Scientist: The target is an iron-only hydrogenase system regulator from Eubacteriales, possibly just one domain of it, and the binder is an antibody Fv.

The target sequence is: MRYIMGIQIGDQEQDEKRVKELLSRHGHIIKTRLGLHDNTSTKTTKGLILIEFIKGFDSEIAFMEAELSELPTVEVRQMTFTQ

The starting design is: VH: EVQLQESGPSLVKPSQTLSLTCSVTGDSLRIKYVSWIRKFPGNKLEYMGYINSSGTTFYHPSLKSRISITRDTSKNQHYLQLSSVTTEDTATYYCANFGLDYWGEGTLVTVSA VL: DIVLTQSPATLSVTPGDSVSLSCRASQSAFGFYHWYQQKSHESPRLLIKYTDELFSGIPSRFSGSGSGTDFTLSINSVETEDFGMYFCQQYSGFPSTFGGGTKLEIK

Predicted structure:
């Protein structure tokens, strides 16, 4: 199973800082990281981070998702590919 | 302030199903994910499982055939069911948020004939 | 499962002493080690996250350190309120596991 996680961070410095700390701590399971930033005139988010995980870490990915989701302005979505 | 409170029967007979509810109250908009932990006599802690935002469950392998964790997000309630209990399931049961920085008071459940 | 071994099982000290509590993991949990205090008739209280991150509201006399599989909770100048049980936990993968605990008691 392949996991892609989208992490959208609201306009809140504390949440952005915490997301970066968690990504650093989970760095050993991250295969690819891509940052997308909203540069429009109406800024409602700090940006979107896309993560592809190394296979075989389903439990840690789930824990990371739960920890990120406890941050007030952070939305987490994931896309899984079977087989 | 965030508060978690376990409720349910304190005595369950062997082979029955243990059912507990965790109610989440207070000003935490983000405690939607509850973990279940139990403490056995002799101070041994066991992380039982949790349910994530998409409804996917993660269970301790030794419990996987007997455990069910569910939730009702409209009521801010989370549920633990443990089937086919034995006296070895006697423990204090806690609910906590995922980060384990907010814990309920715990409820002692005794499995006895 | 990652087995966490805490030592000593009991540590008897006088208030004002400085102490170290050990936690050893059977395999690496990549720094995802947490420490809890549990006093009689209370729920566990989080002290340290991620090996060395002091949780909000915890006195600075508590600190965590370690690397690889060997981790330490240190209490500088123990106070009477610090007596109780201490548990380490790893939370990097499932199942999360706890150590057997160290009882900190008055000498």
């Amino acid at each position: 199973m392949r996991y892609i996680m989208g992490i959208q961070i609201g306009d809140q410095e504390q949440d952005e800082k915490r997301v970066k700390e968690l990504l650093s701590r989970h760095g050993h399971i991250i295969k690819t990281r891509l940052g997308l930033h909203d540069n429009t005139s109406t800024k409602t988010t700090k940006g979107l981070i896309l993560i592809e995980f190394i296979k075989g870490f389903d439990s840690e990915i789930a824990f990371m998702e739960a920890e990120l989701s406890e941050l007030p302005t952070v939305e987490v979505r994931q896309m899984t590919f079977t087989q | 302030e965030v508060q978690l409170q376990e409720s349910g029967p304190s005595l369950v007979k062997p082979s029955q199903t243990l059912s507990l509810t965790c109610s989440v109250t207070g000003d935490s908009l983000r405690i939607k994910y509850v973990s279940w932990i139990r403490k056995f006599p002799g101070n041994k802690l066991e992380y039982m499982g949790y349910i994530n935002s998409s409804g996917t469950t993660f269970y301790h392998p030794s419990l996987k055939s007997r455990i069910s964790i569910t939730r009702d997000t409209s009521k801010n309630q989370h549920y633990l069911q443990l089937s086919s209990v034995t006296t070895e399931d006697t423990a204090t049961y806690y609910c906590a948020n995922f980060g384990l920085d907010y814990w309920g008071e715990g409820t002692l459940v005794t499995v006895s004939a | 499962d990652i087995v966490l071994t805490q030592s000593p099982a009991t540590l008897s000290v006088t208030p004002g002493d400085s102490v170290s509590l050990s936690c050893r993991a059977s395999q690496s949990a990549f720094g995802f080690y947490h420490w809890y205090q549990q006093k009689s008739h209370e729920s566990p209280r989080l002290l340290i996250k991620y090996t060395d991150e002091l949780f909000s509201g915890i006195p600075s006399r508590f600190s965590g350190s370690g690397s690889g599989t060997d981790f330490t909770l240190s209490i500088n100048s123990v106070e009477t309120e610090d007596f109780g049980m201490y548990f380490c936990q790893q939370y990097s993968g499932f199942p999360s596991t706890f150590g057997g605990g160290t009882k900190l008691e008055i000498k």

Where does the antibody sit?

Colleague: On a largely helical face, with acidic Glu65, Glu67 and Glu70, basic Arg18 and Arg25, and nonpolar Leu22, Ala62, Phe63 and Ala66. Antibody residues carry a VH or VL label, and the rest are the target's. Numbering runs sequentially along each chain. Every structure and outcome here is computed, and no affinity is measured.

Scientist: Each round mutates the best design so far, the working design. What happens with VH G99D and VL F30Y/K49D?

Colleague: VH Gly99 has no steady contact, VL Phe30 rests against His28, and VL Lys49 forms a salt bridge with Glu67 while lying near Arg18. The variant comes out behind in the prediction and is dropped. It has no reliable pose to inspect. Putting two carboxylates near an acidic helix may be the trouble, but the three mutations can't be separated.

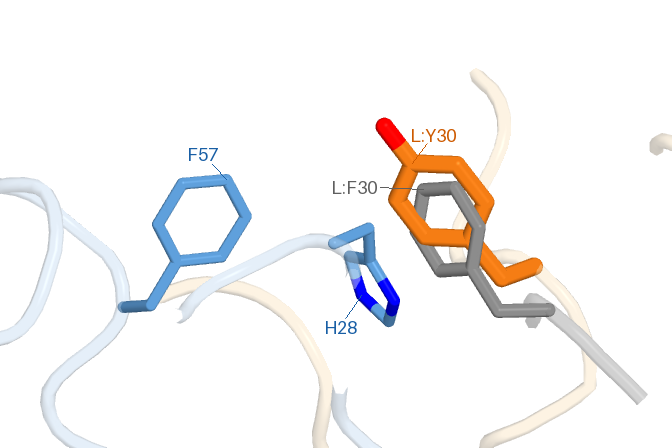
VL F30Y is shown with His28 and Phe57, with the old side chain gray, the new one orange and target residues blue. Dashes in these pictures mark polar contacts in a single prediction; the discussion ignores those that don't recur across predictions.

Scientist: What about VH F98V with VL F94D?

Colleague: VH Phe98, in CDR-H3, lies against Phe63 and Ala66, and VL Phe94, in CDR-L3, against Ser59. Predicted affinity rises, so this becomes the working design. The pose shifts: VH Val98 sits on Ala62 and Ala66, and VH Leu100 reaches Phe63. VL Asp94 hydrogen-bonds to the backbone of Phe57, Asp58 and Ser59 and to the Ser59 side chain. Those bonds plausibly outweigh the nearby charge of Asp58, though either mutation could be responsible.

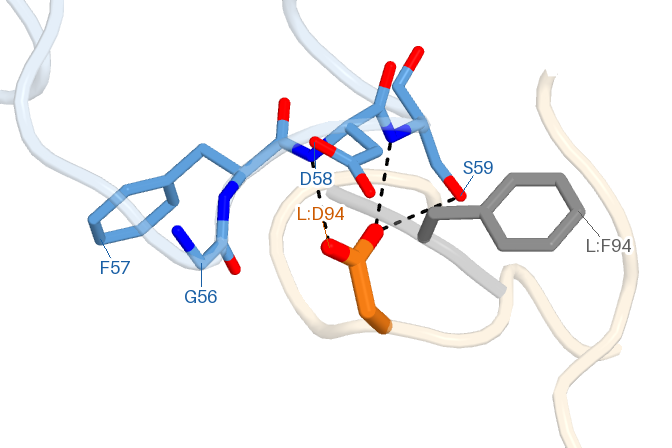
VL F94D is shown with Gly56, Phe57, Asp58 and Ser59, the old binder laid onto the new pose.

Scientist: And VH Y33S/D101S?

Colleague: VH Tyr33 only grazes Ser69, and VH Asp101 sits near the similarly charged Glu70. The prediction is about level, so the working design stays. The serines just brush Glu65 and Glu70, respectively. Removing the apparent repulsion brings no visible benefit.

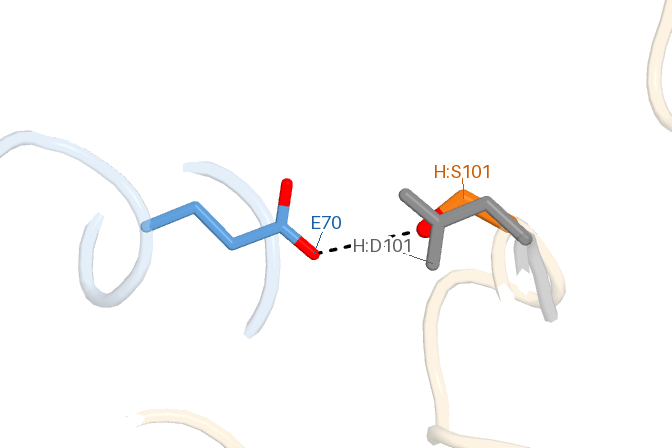
VH D101S is shown beside Glu70.

Scientist: How does VH Y33K fare with VL Y91D/S92E?

Colleague: Besides the lightly engaged VH Tyr33, this replaces VL Tyr91, which packs against Glu60 and Phe63 and shares a backbone hydrogen bond with Glu60, and VL Ser92, which also bonds to Glu60. The combination is computed to be strongly unfavorable and is discarded. No trustworthy pose emerges. A likely explanation is that it removes a ring from Phe63 and crowds two negative charges around Glu60.

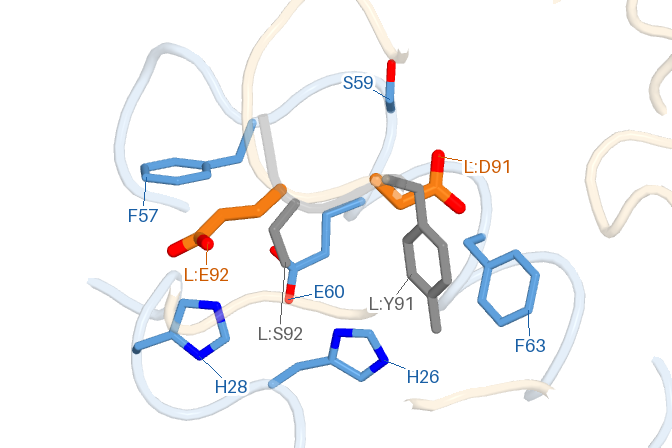
VL Y91D/S92E is shown with His26, His28, Phe57, Ser59, Glu60 and Phe63.

Scientist: What does VL S96Y do alone?

Colleague: VL Ser96 has a backbone hydrogen bond with Ser59. Predicted affinity hardly moves, and the serine stays. The tyrosine leans on Ser59 and bonds to its backbone, but the pose shifts and VH contacts are both gained and lost, perhaps cancelling out.

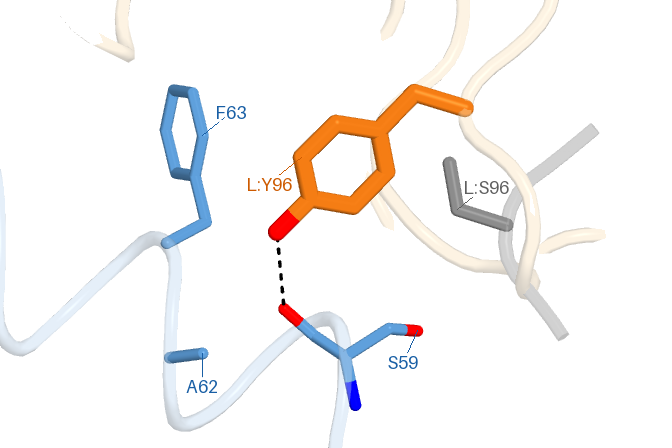
VL S96Y is shown with Ser59, Ala62 and Phe63.

Scientist: And VL S92H?

Colleague: VL Ser92 hydrogen-bonds to Glu60. This mutation comes out ahead in the prediction and joins the working design. Histidine keeps a bond to Glu60 and adds packing against Phe57, while two VH bonds to Glu65 disappear. The gain probably comes from a ring that can both donate a hydrogen bond and cover an aromatic neighbor.

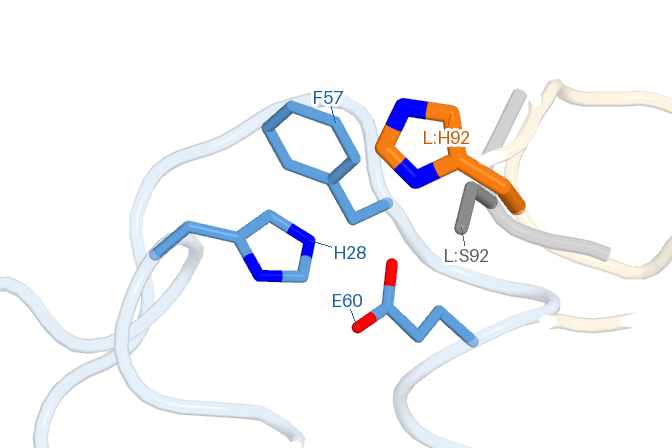
VL S92H is shown with His28, Phe57 and Glu60.

Scientist: What happens with VH S53K, in CDR-H2?

Colleague: VH Ser53 now hydrogen-bonds to Gln78, on a strand. The result is a computed tie, and the mutation isn't kept. The lysine gives up that bond and lands near positively charged Arg77, so this spot seems tolerant.

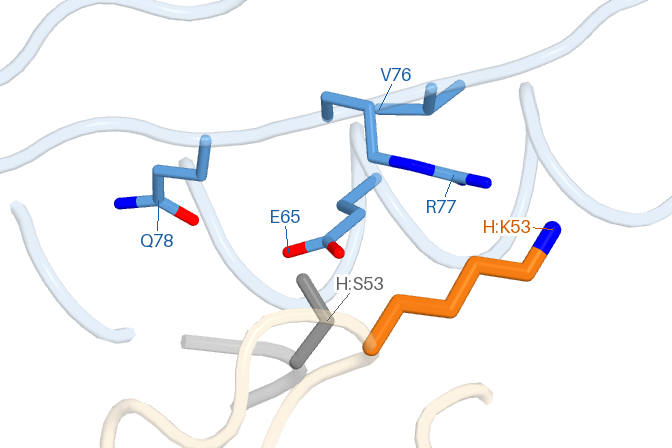
VH S53K is shown with Glu65, Val76, Arg77 and Gln78.

Scientist: How about VH N97R with VL Y91N?

Colleague: VH Asn97 only skims Glu70 at this stage, while VL Tyr91 has its backbone bond to Glu60 and its packing on Phe63. Predicted affinity falls, and both originals stay. VH Arg97 gains a salt bridge with Glu70, and VL Asn91 still touches both partners. However, VL His34 loses Phe63 and VL Tyr50 loses Leu22. Losing the ring may loosen the surrounding packing, though the arginine could also be at fault.

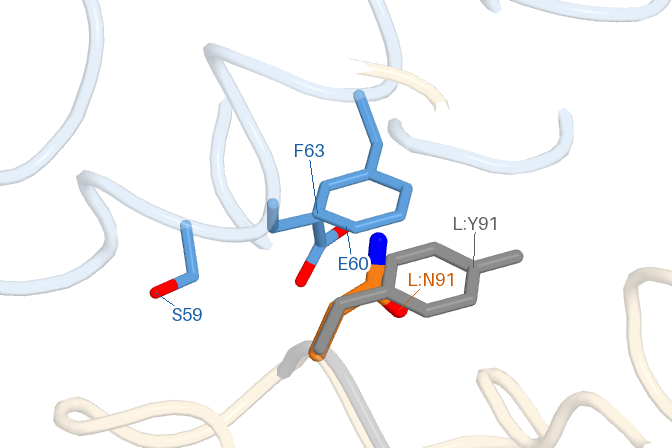
VL Y91N is shown with Ser59, Glu60 and Phe63.

Scientist: What comes of VH S54D/G99N with VL F32A?

Colleague: VH Ser54 is in faint contact with Gln78 and Thr80, as is VH Gly99 with Phe63 and Ala66. VL Phe32 packs against His26, His28 and Glu60. The trio is computed to be favorable and is carried forward. VH Asp54 bonds to Thr80's backbone and side chain. VH Asn99 fills space against Phe63 and Ala66 and bonds to Glu67 and Glu70, which a neutral amide can do without the repulsion an aspartate would face. VL Ala32 gives up nearly all its contact, while VL Tyr50 and VL Asp52 make new bonds to Arg25. No single mutation can take the credit.

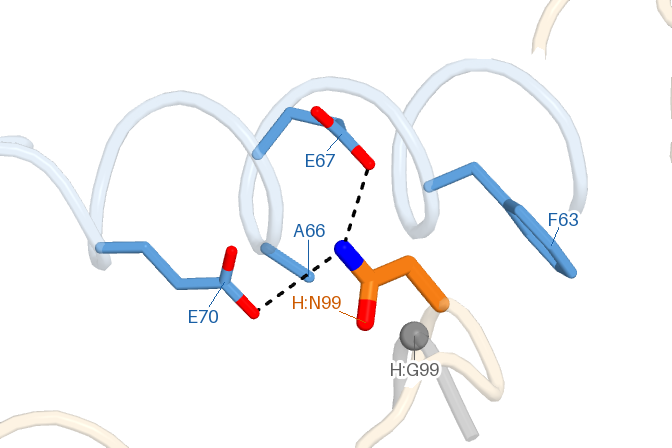
VH G99N is shown with Phe63, Ala66, Glu67 and Glu70.

Scientist: And VH N52P with VL Y50W/P95L?

Colleague: VH Asn52 brushes Tyr3, Gln78 and Thr80, and VL Pro95 has no lasting contact. VL Tyr50 packs against Leu22, Arg25, His26 and Glu67, with hydrogen bonds to Arg25 and His26. This variant comes out far behind in the prediction and is set aside. VL Trp50 keeps some packing but loses both bonds and the Glu67 contact, and VH Asn99 also lets go of Glu67. The other new residues hardly reach the target. Tryptophan may fit poorly, but adding one proline and removing another could also distort the loops.

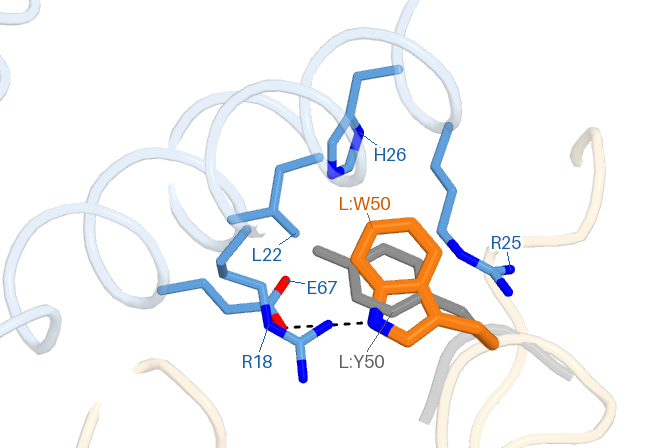
VL Y50W is shown with Arg18, Leu22, Arg25, His26 and Glu67.

Scientist: What about VH R30N with VL S96N?

Colleague: VH Arg30 rests on Pro72, and VL Ser96 now only grazes Ser59. Predicted affinity holds steady, so neither is adopted. VH Asn30 loses contact and VL Asn96 gains a bond to Ser59. These may offset each other, or both may be minor.

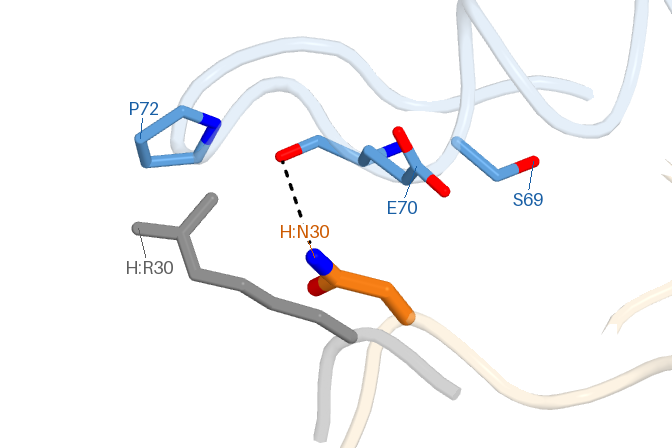
VH R30N is shown with Ser69, Glu70 and Pro72.

Scientist: And VH F58Y?

Colleague: VH Phe58 lies against the target's Asp58. The mutation is computed to be neutral and is left out. Tyrosine only skims Asp58 and Ser59, so the added hydroxyl seems to find no useful partner.

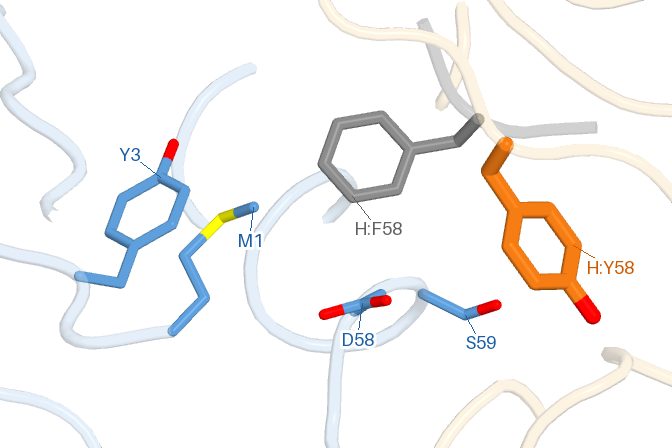
VH F58Y is shown with Met1, Tyr3, Asp58 and Ser59.

Scientist: What does VL G31D do, in CDR-L1?

Colleague: VL Gly31 makes no consistent contact. The variant draws level in the prediction, and the glycine stays. The aspartate does form a salt bridge with Arg25, but VL Asp52 and VL Glu53 already pair with that arginine, so a third partner probably adds little.

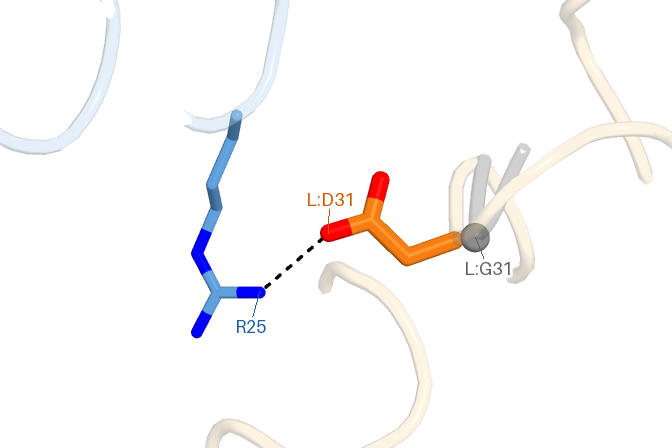
VL G31D is shown beside Arg25.

Scientist: How does VH R30L/D101L fare?

Colleague: VH Arg30 contacts Pro72, and VH Asp101 lies near the negative charges of Glu67 and Glu70. Predicted affinity is essentially unchanged, and so is the working design. VH Leu30 finds no steady partner, and VH Leu101 hardly meets the glutamates. Together with the earlier substitutions, this suggests both positions are peripheral.

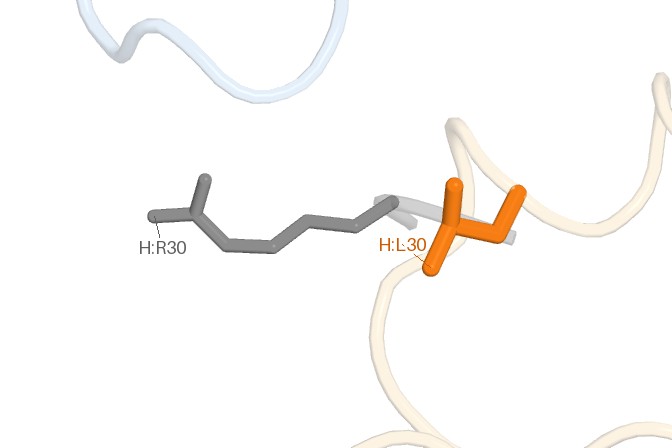
VH R30L is shown with the old binder laid onto the new pose and no target residue close enough to draw.

Scientist: What about VH F58G with VL Y91F?

Colleague: VH Phe58 packs on Asp58, and VL Tyr91 on Glu60 and Phe63, with its backbone bond to Glu60. The pair makes no clear difference to the prediction and isn't kept. VH Gly58 loses contact, while VL Phe91 preserves all those interactions. Since the aspartate and asparagine variants there both fall behind, the ring seems to matter more than the hydroxyl, although each came with other mutations.

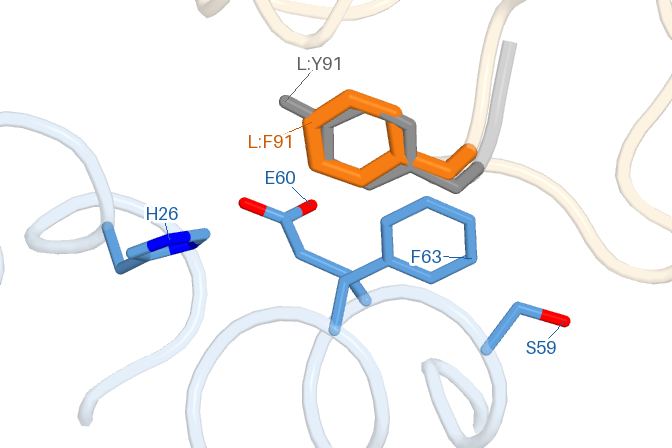
VL Y91F is shown with His26, Ser59, Glu60 and Phe63.

Scientist: And VH N99K with VL E53Q?

Colleague: VH Asn99 packs on Phe63 and Ala66 and bonds to Glu67 and Glu70. VL Glu53 forms salt bridges with Arg18 and Arg25. The pair is computed to be unfavorable and is dropped. VH Lys99 makes salt bridges with both glutamates, but VH Leu100 loses Phe63, and VL Gln53 keeps only a hydrogen bond to Arg18. The lost arginine pairing, the longer lysine or both could explain it.

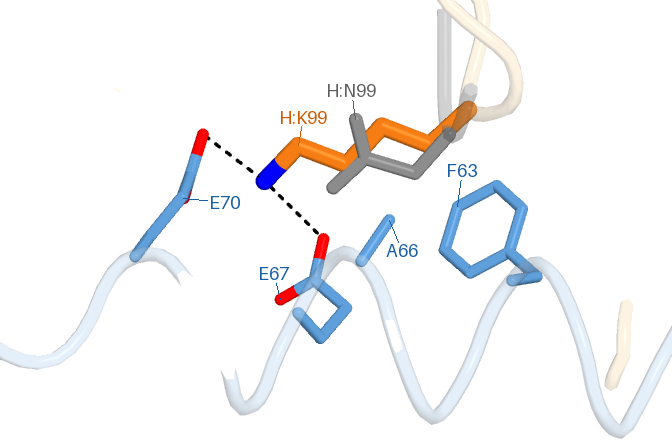
VH N99K is shown with Phe63, Ala66, Glu67 and Glu70.

Scientist: Which design is best overall?

Colleague: The one carrying VH S54D/F98V/G99N and VL F32A/S92H/F94D. It comes out far ahead of the start in the prediction, with a confidently modelled interface.

Its sequence is: VH: EVQLQESGPSLVKPSQTLSLTCSVTGDSLRIKYVSWIRKFPGNKLEYMGYINSDGTTFYHPSLKSRISITRDTSKNQHYLQLSSVTTEDTATYYCANVNLDYWGEGTLVTVSA VL: DIVLTQSPATLSVTPGDSVSLSCRASQSAFGAYHWYQQKSHESPRLLIKYTDELFSGIPSRFSGSGSGTDFTLSINSVETEDFGMYFCQQYHGDPSTFGGGTKLEIK

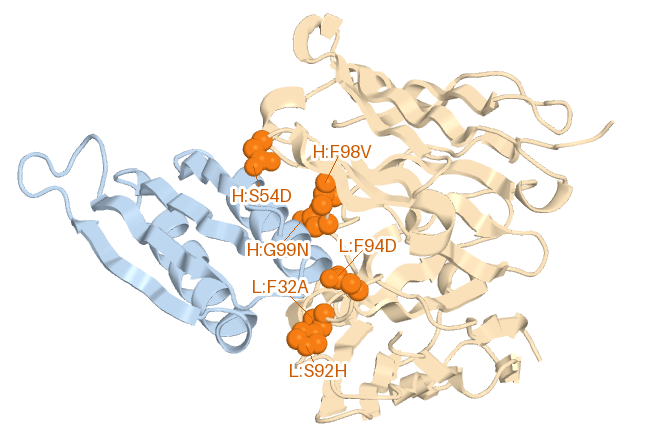
The whole final complex is shown with the target pale blue, the binder pale orange and side chains that differ from the start as orange spheres.

Scientist: So what does this target want from a binder?

Colleague: The predictions favor enclosing Ala62, Phe63 and Ala66 with a compact nonpolar residue at VH 98, a neutral amide at VH 99 that also reaches Glu67 and Glu70, and an aromatic ring at VL 91. Along Phe57 to Glu60, they favor histidine at VL 92 and a short hydrogen-bond acceptor at VL 94. On the other helix, they support tyrosine at VL 50 and an acid at VL 53 facing Arg18 and Arg25, with VL Lys49 kept opposite Glu67. Much of this rests on grouped mutations, and only the histidine's gain is isolated.

They argue against new acids at VH 99 or VL 49, 91 and 92, against extra bulk at VL 50, and against trading packing around Phe63 for a salt bridge. Changes at VH 30, 53, 58 and 101 or VL 31 and 96 make little predicted difference, even when they add a contact.